Client: The target is an HTH merR-type domain-containing protein, with this sequence: MTLGREVEGVIWMTVREAAAFTGRRVDTIYSWERRGLLTDPRRDEHGRRIYRQQQIADVEFAVRERAKRILNRQAA

The starting nanobody is: QVQLQESGGGLVQAGGSLRLSCAASGGDMDLYIFGWFRQAPGKEREFVAASSDILGKTYYADSVRGRFTISRDNAKNTVYLEMNSLKPEDTAVYYCAAVIVSYNLGRRASDYRFWGQGTQVTVSS

A model of the two together, with the target as the first chain:
């Protein structure tokens, strides 16, 4: 039902929640962290990194659009 | 984390040309919108140009349209601003900025996440 937590009107997600939200593997979200695509994490009450949902959505959108461009070039 | 470093600023006479460069660190530069902004003394930071490779979109401020060209070389992780027909009112510190691409390509400074330190451009009459 609900992924992440709301803080002052903003939804924040752990890496695992981001994977569920995007339908990506957890390893994919970790790779986004290593590549610098995710920034400005906060820590939750258990010390886990959390990111704004909108940042997660923006990165997923960007990588999906890149993949579409690659497939379109190959199909042409 | 994306880090940006501008270069290519300097002193040039009115009517002259300069090309600014913005070296970006890290991979996946095609996933970013890059923008150029400028700030003259005593004024607010002003949008100049923006480019998104993935969305194929380019925007220019009206004051520079036809004179400035934004471009990028993804192999070199570098974004350029070619400035022609320079005027004294183009005098400013020029900043490179970046943010992950979205449908709503922002032309406001508040839309951008990563910023360079700036390079001075001075156009003498």
């Amino acid at each position: 039902m609900t992924l992440g937590r709301e803080v002052e009107g903003v939804i924040w997600m752990t890496v695992r929640e981001a994977a569920a939200f995007t339908g990506r593997r957890v390893d994919t979200i970790y790779s986004w962290e290593r590549r610098g695509l995710l920034t400005d994490p906060r820590r939750d009450e258990h010390g886990r990194r959390i990111y704004r949902q909108q940042q997660i959505a923006d990165v997923e959108f960007a990588v999906r659009e890149r993949a579409k461009r690659i497939l379109n070039r190959q199909a042409a | 984390q994306v880090q940006l470093q501008e270069s290519g600023g300097g002193l040039v006479q009115a009517g002259g040309s300069l090309r600014l460069s913005c070296a970006a660190s890290g991979g996946d530069m095609d996933l970013y919108i890059f923008g150029w902004f400028r700030q003259a003394p005593g004024k607010e930071r002003e949008f100049v140009a923006a480019s998104s490779d993935i969305l194929g979109k380019t925007y220019y401020a009206d004051s520079v349209r036809g004179r400035f060209t934004i471009s990028r070389d993804n192999a070199k992780n570098t974004v350029y601003l070619e400035m022609n027909s320079l005027k004294p009112e183009d005098t400013a510190v020029y900043y490179c900025a970046a943010v992950i691409v979205s449908y709503n390509l922002g032309r406001r400074a508040s839309d951008y996440r990563f910023w360079g330190q700036g390079t001075q451009v001075t156009v003498s009459s």

Consultant: Every structure and outcome here is a computer prediction, with no laboratory measurement behind it.

Client: Numbering each chain sequentially, what do the binder mutations I54W and R113G do?

Consultant: Predicted binding is greatly reduced, and no reliable complex emerges. In the starting design, I54 in CDR2 rests against target E65 and R66, while R113 in CDR3 forms a salt bridge with target D40. Tryptophan may be too bulky, and glycine cannot supply the charge.

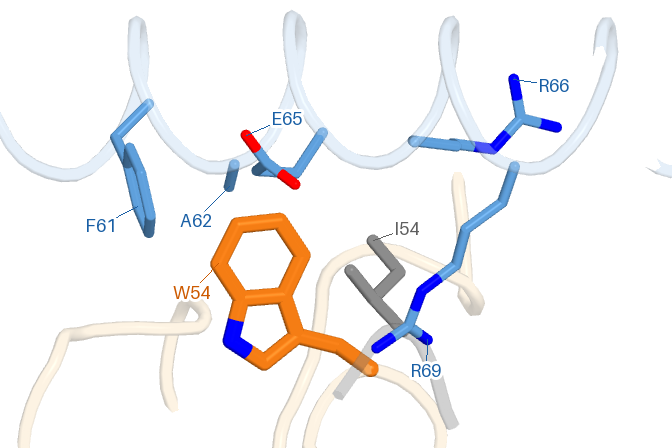
I54W near target E65 and R66, with the old side chain gray, the new one orange and target residues blue. In every panel, a dashed line is a polar contact in that particular model; some don't hold up in repeat predictions, and the text doesn't count them.

Client: What about D28Y with L31M, both in CDR1?

Consultant: They are expected to hurt badly, leaving the binding mode uncertain. D28 pairs with target R35 and R66, and tyrosine lacks its negative charge. Methionine stays hydrophobic but may fit less snugly than L31 against target L37, A62, V63 and R66.

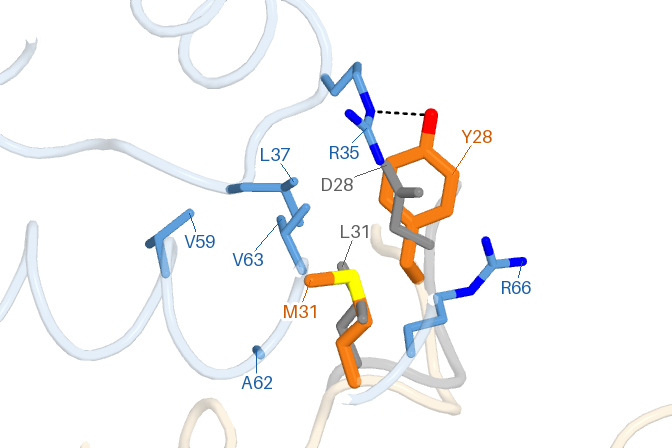
D28Y and L31M beside target R35, L37, A62 and R66.

Client: And D53Q with I100Q?

Consultant: The predicted effect is strongly negative, with no dependable placement on the target. D53 in CDR2 has a backbone hydrogen bond with target R69, and I100 in CDR3 lies against target D58. The glutamines remove an acid near an arginine and a branched hydrophobic side chain, and either loss could matter.

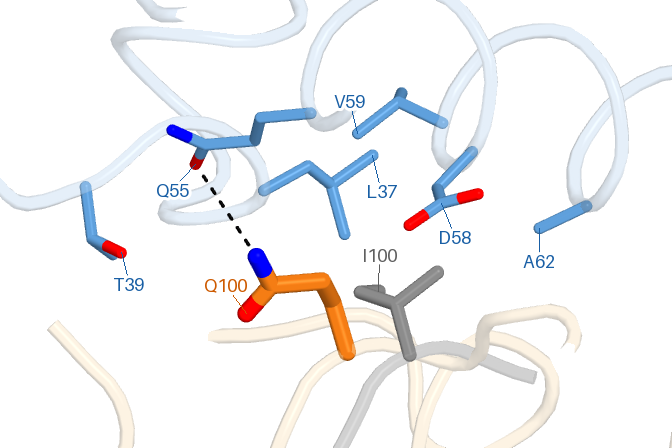
I100Q with target D58, V59 and A62.

Client: How do L31Y and Y32N fare?

Consultant: This is expected to be a much weaker binder, with no clear docking position. Both original residues touch target L37. Tyrosine may crowd the space L31 fills, while the small, polar asparagine offers little to a leucine.

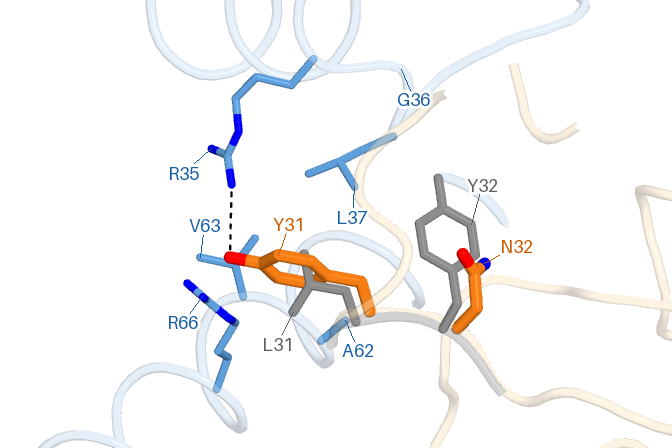
L31Y and Y32N around target L37, A62 and V63.

Client: Suppose D28Y is paired with I54S?

Consultant: Predicted binding is again sharply reduced, and the complex is unresolved. Tyrosine gives up the salt bridges to target R35 and R66, and serine probably covers less of target E65 and R66 than isoleucine does.

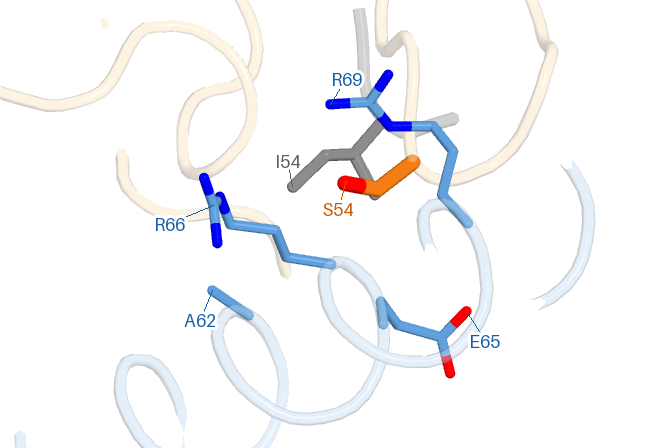
I54S near target E65 and R66.

Client: What happens with I100K and V101Y?

Consultant: They are expected to hurt severely, and no convincing arrangement appears. I100 and V101 sit against the target helix at D58 and A62, respectively. Lysine might seem a good partner for aspartate, but a charge and a large ring may be hard to accommodate so close to the helix.

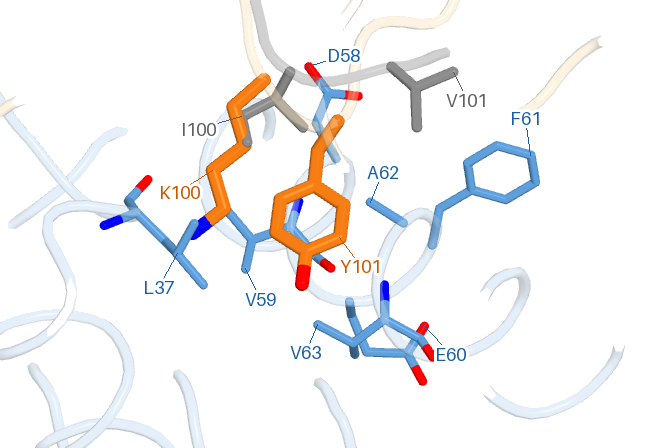
I100K and V101Y overlaid on the earlier pose, by target D58 and A62.

Client: And D28E with Y103P?

Consultant: Predicted binding is improved, so this becomes the working design. The longer E28 keeps the salt bridges to target R35 and R66, though it leaves L37. P103 in CDR3 meets target F61, as tyrosine did. Binder L55 now reaches target F61 and I100 reaches target A62, while L31 loses target V63. The interface may settle better, but neither mutation can be credited alone.

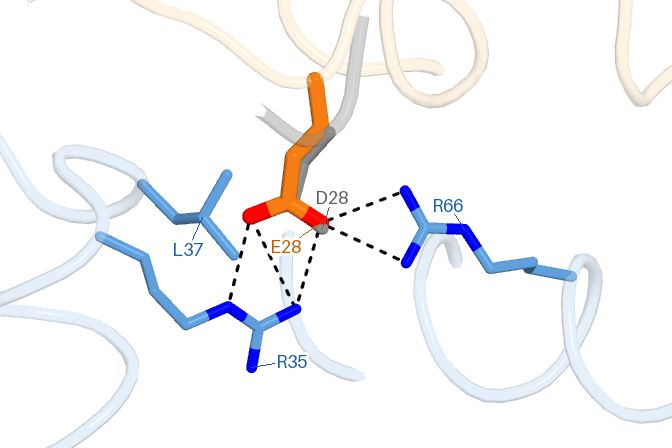
D28E with target R35, L37 and R66.

Client: From there, what do Y32L, L55A, P103V and F114N do?

Consultant: Their predicted effect is heavily negative. V103 still touches target F61, but binder position 32 loses target L37, position 55 loses F61, and position 114 loses T39. I100 also parts from target D58. The smaller side chains probably leave too much surface uncovered.

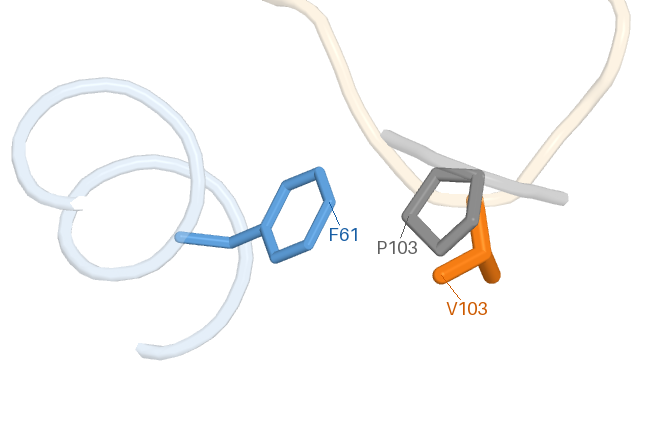
P103V beside target F61.

Client: How about I54L with P103E?

Consultant: Predicted binding is essentially unchanged, and the working design stays. L54 keeps target E65 and R66, adds A62, and packs against R69 in place of a backbone hydrogen bond. E103 still touches target F61, so proline seems dispensable there.

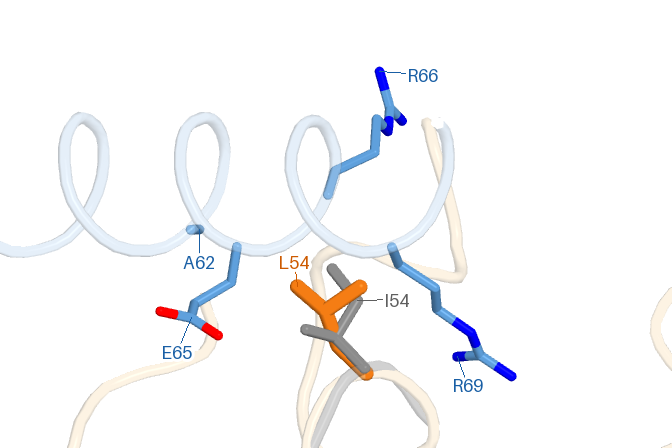
I54L with target A62, E65, R66 and R69.

Client: What of E28W and D53W?

Consultant: The result is expected to be a far weaker binder. W28 lies against target R35, L37 and V63 but forfeits the salt bridges. W53 keeps the backbone hydrogen bond and leans on target R69. Elsewhere, binder D30 and R113 gain contacts while I100 and F114 lose some. Added bulk apparently cannot replace acids facing arginines.

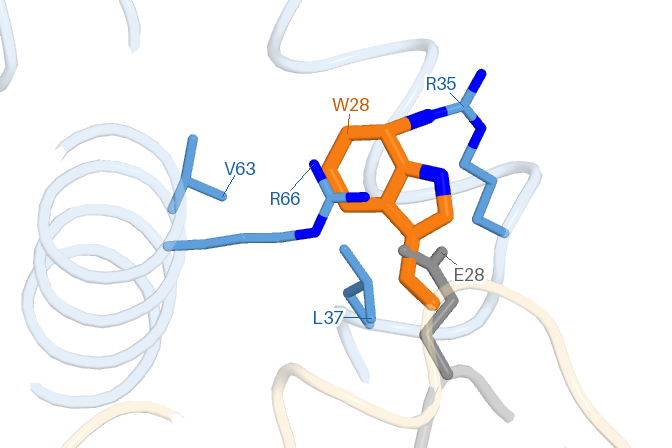
E28W among target R35, L37, V63 and R66.

Client: And Y32K, D53T, V101T and S102D together?

Consultant: Predicted binding is much reduced, with no trustworthy complex. S102 hydrogen-bonds to target D58, so aspartate there could repel it. Lysine puts a charge by target L37, and the threonines alter residues touching target R69 and A62. The cause cannot be singled out.

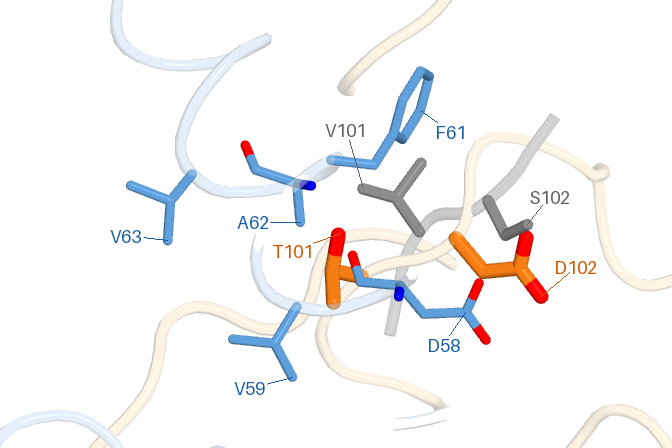
V101T and S102D overlaid on the earlier pose, near target D58 and A62.

Client: What about D30N, Y32R, I54L and L55F?

Consultant: They are expected to hurt greatly, leaving the nanobody's position unclear. N30 cannot keep the salt bridge to target R66, R32 replaces a ring against target L37 with a charge, and F55 may crowd target F61. I54L is a less likely cause, having been tolerated earlier.

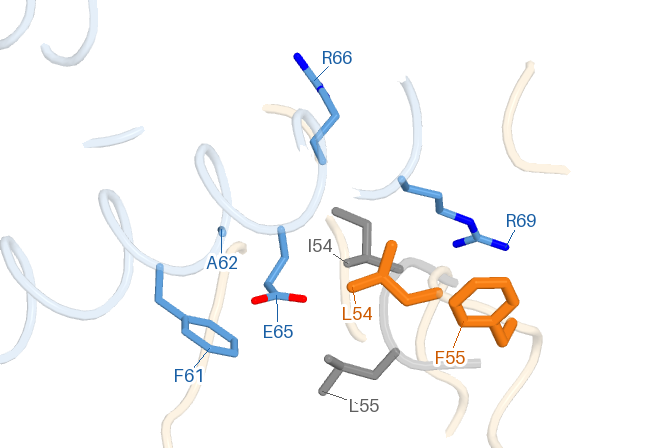
I54L and L55F overlaid on the earlier pose, by target F61, E65 and R66.

Client: And I54L with N104R?

Consultant: The predicted effect is positive, and both mutations enter the working design. N104 in CDR3 had no lasting contact, whereas arginine reaches target Q54 and forms a salt bridge with D58. L54 rests on target R66 and R69. Since the earlier pair with I54L was neutral, the new charge pair is the likelier explanation.

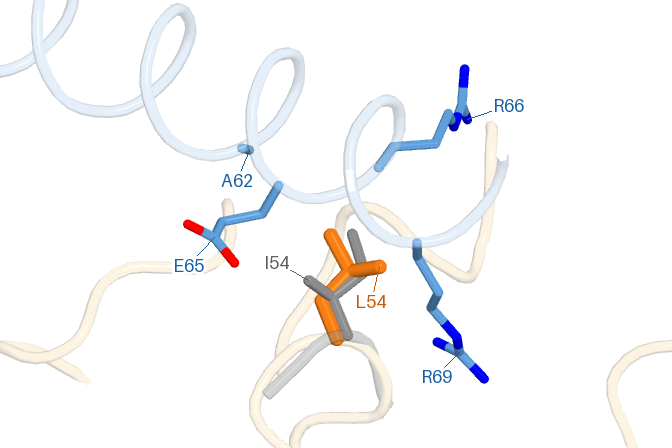
I54L against target R66 and R69.

Client: What do D53E, G56D, V101T and Y112F do?

Consultant: They are expected to help, and all are carried forward. D56 in CDR2 forms a salt bridge with target R69, where glycine had no steady contact. E53 preserves its backbone hydrogen bond to R69. T101, like valine, only grazes the target helix, F112 makes no lasting contact, and binder S102 now packs against target D58. The added salt bridge is a plausible cause, though it is not isolated.

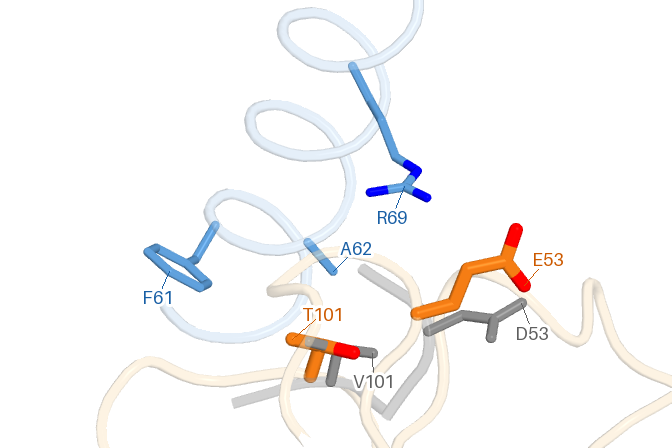
D53E and V101T with target F61, A62 and R69.

Client: How do D30K, L54R, L55Y and I100K fare?

Consultant: Predicted binding is drastically reduced, and no credible complex forms. K30 and R54 bring positive charge toward target R66, probably repelling it. Y55 enlarges a leucine lying on target F61 and E65, and K100 puts a charge where isoleucine covers target D58, V59 and A62.

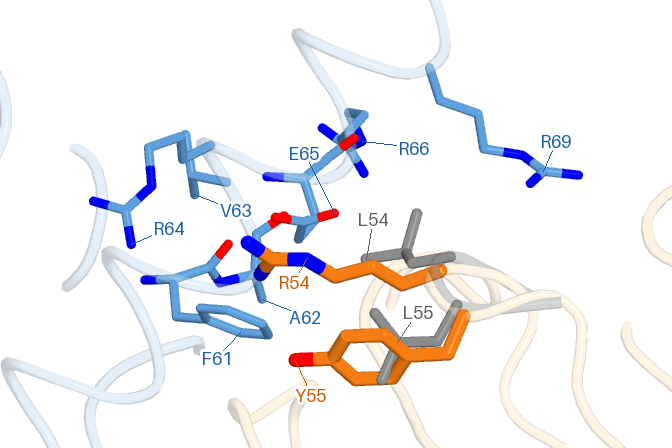
L54R and L55Y overlaid on the earlier pose, near target F61, E65, R66 and R69.

Client: And L54N with I100Y?

Consultant: This is expected to be a much weaker binder. Y100 keeps isoleucine's contacts and adds a hydrogen bond to the backbone of target L37, but the polar N54 loses target A62. Despite some gains nearby, binder L55 leaves target F61, S102 leaves D58, and the salt bridge from binder D56 to target R69 breaks. The loops may be shifting out of their best fit.

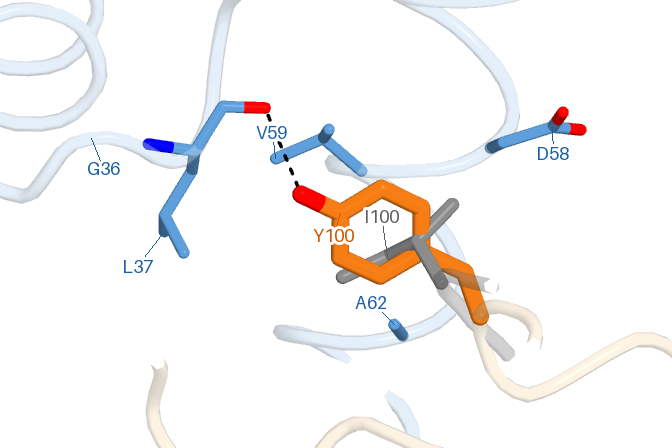
I100Y with target L37, D58, V59 and A62.

Client: What about E53Y, L54V, L55K and R104S?

Consultant: The predicted effect is strongly negative. Y53 trades its hydrogen bond for packing on target R69, the shorter V54 only brushes R69, and K55 loses target F61 and E65. S104 gives up the salt bridge to target D58, and binder D56 loses its own to R69. Scattered new contacts apparently cannot compensate.

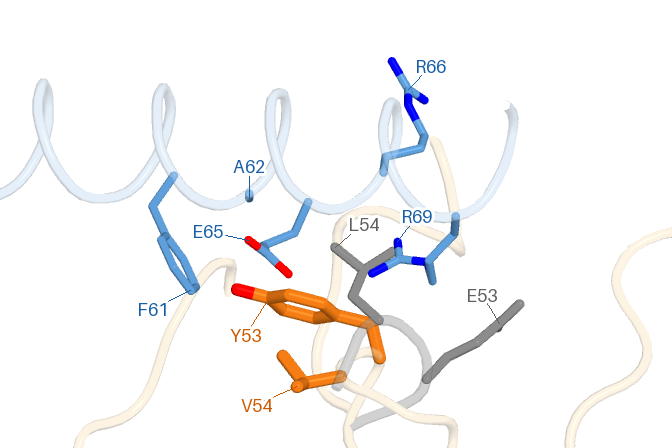
E53Y and L54V near target E65, R66 and R69.

Client: And Y32S, L55N, I100H and P103F?

Consultant: They are expected to hurt a great deal, with no well-defined binding mode. The first three put more polar side chains against target L37, F61 and V59, respectively, probably weakening hydrophobic packing. The effect of phenylalanine beside target F61 cannot be separated out.

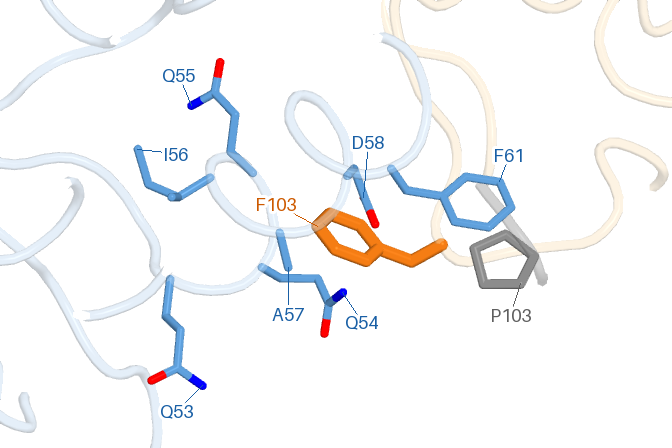
P103F overlaid on the earlier pose, by target D58 and F61.

Client: What happens with E28R and L54I?

Consultant: Predicted binding is steeply reduced. R28 places a positive charge beside target R35 and R66, where glutamate formed salt bridges. I54 keeps target E65 and R66 but loses A62 and R69, while binder L55 loses target E65 and D56 loses R69. Repulsion is the likelier cause, since isoleucine served in earlier working designs.

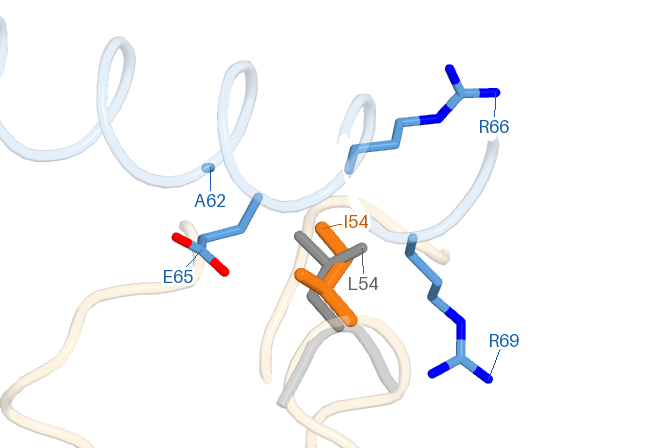
L54I with target A62, E65, R66 and R69.

Client: Which design is best overall, and what does this target want?

Consultant: The working design from round 14, carrying D28E, D53E, I54L, G56D, V101T, Y103P, N104R and Y112F, is expected to be a far stronger binder than the start, with a confidently modelled interface. Its sequence is: QVQLQESGGGLVQAGGSLRLSCAASGGEMDLYIFGWFRQAPGKEREFVAASSELLDKTYYADSVRGRFTISRDNAKNTVYLEMNSLKPEDTAVYYCAAVITSPRLGRRASDFRFWGQGTQVTVSS

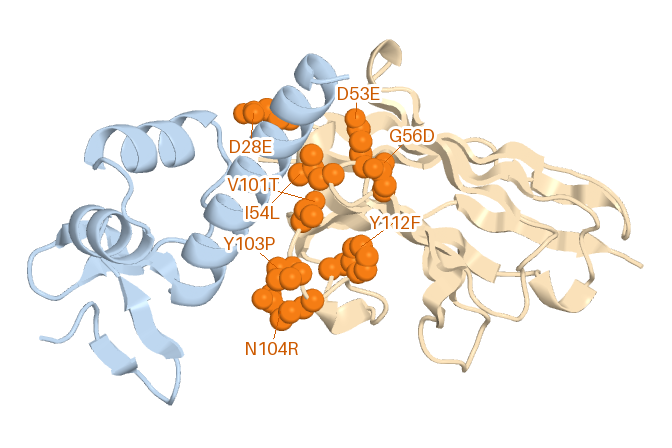
The final complex, with the target pale blue, the binder pale orange and side chains that differ from the start as orange spheres.

The predictions favor matched charges around a hydrophobic center. Acids at binder positions 28, 30 and 56 pair with target R35, R66 and R69, and E53 adds a backbone hydrogen bond with R69. Binder R104 and R113 pair with target D58 and D40.

Between these, they favor medium-sized aliphatic side chains at binder positions 31, 54, 55 and 100, covering target L37, V59, F61, A62 and the stems of E65 and R66. Binder Y32 adds a ring against target L37, while position 103 tolerates varied side chains on target F61.

They disfavor positive charge facing the target's arginines, large aromatics replacing the acids, and polar, shortened or oversized residues in the center. Because mutations always came in groups, these patterns are firmer than the verdict on any single one.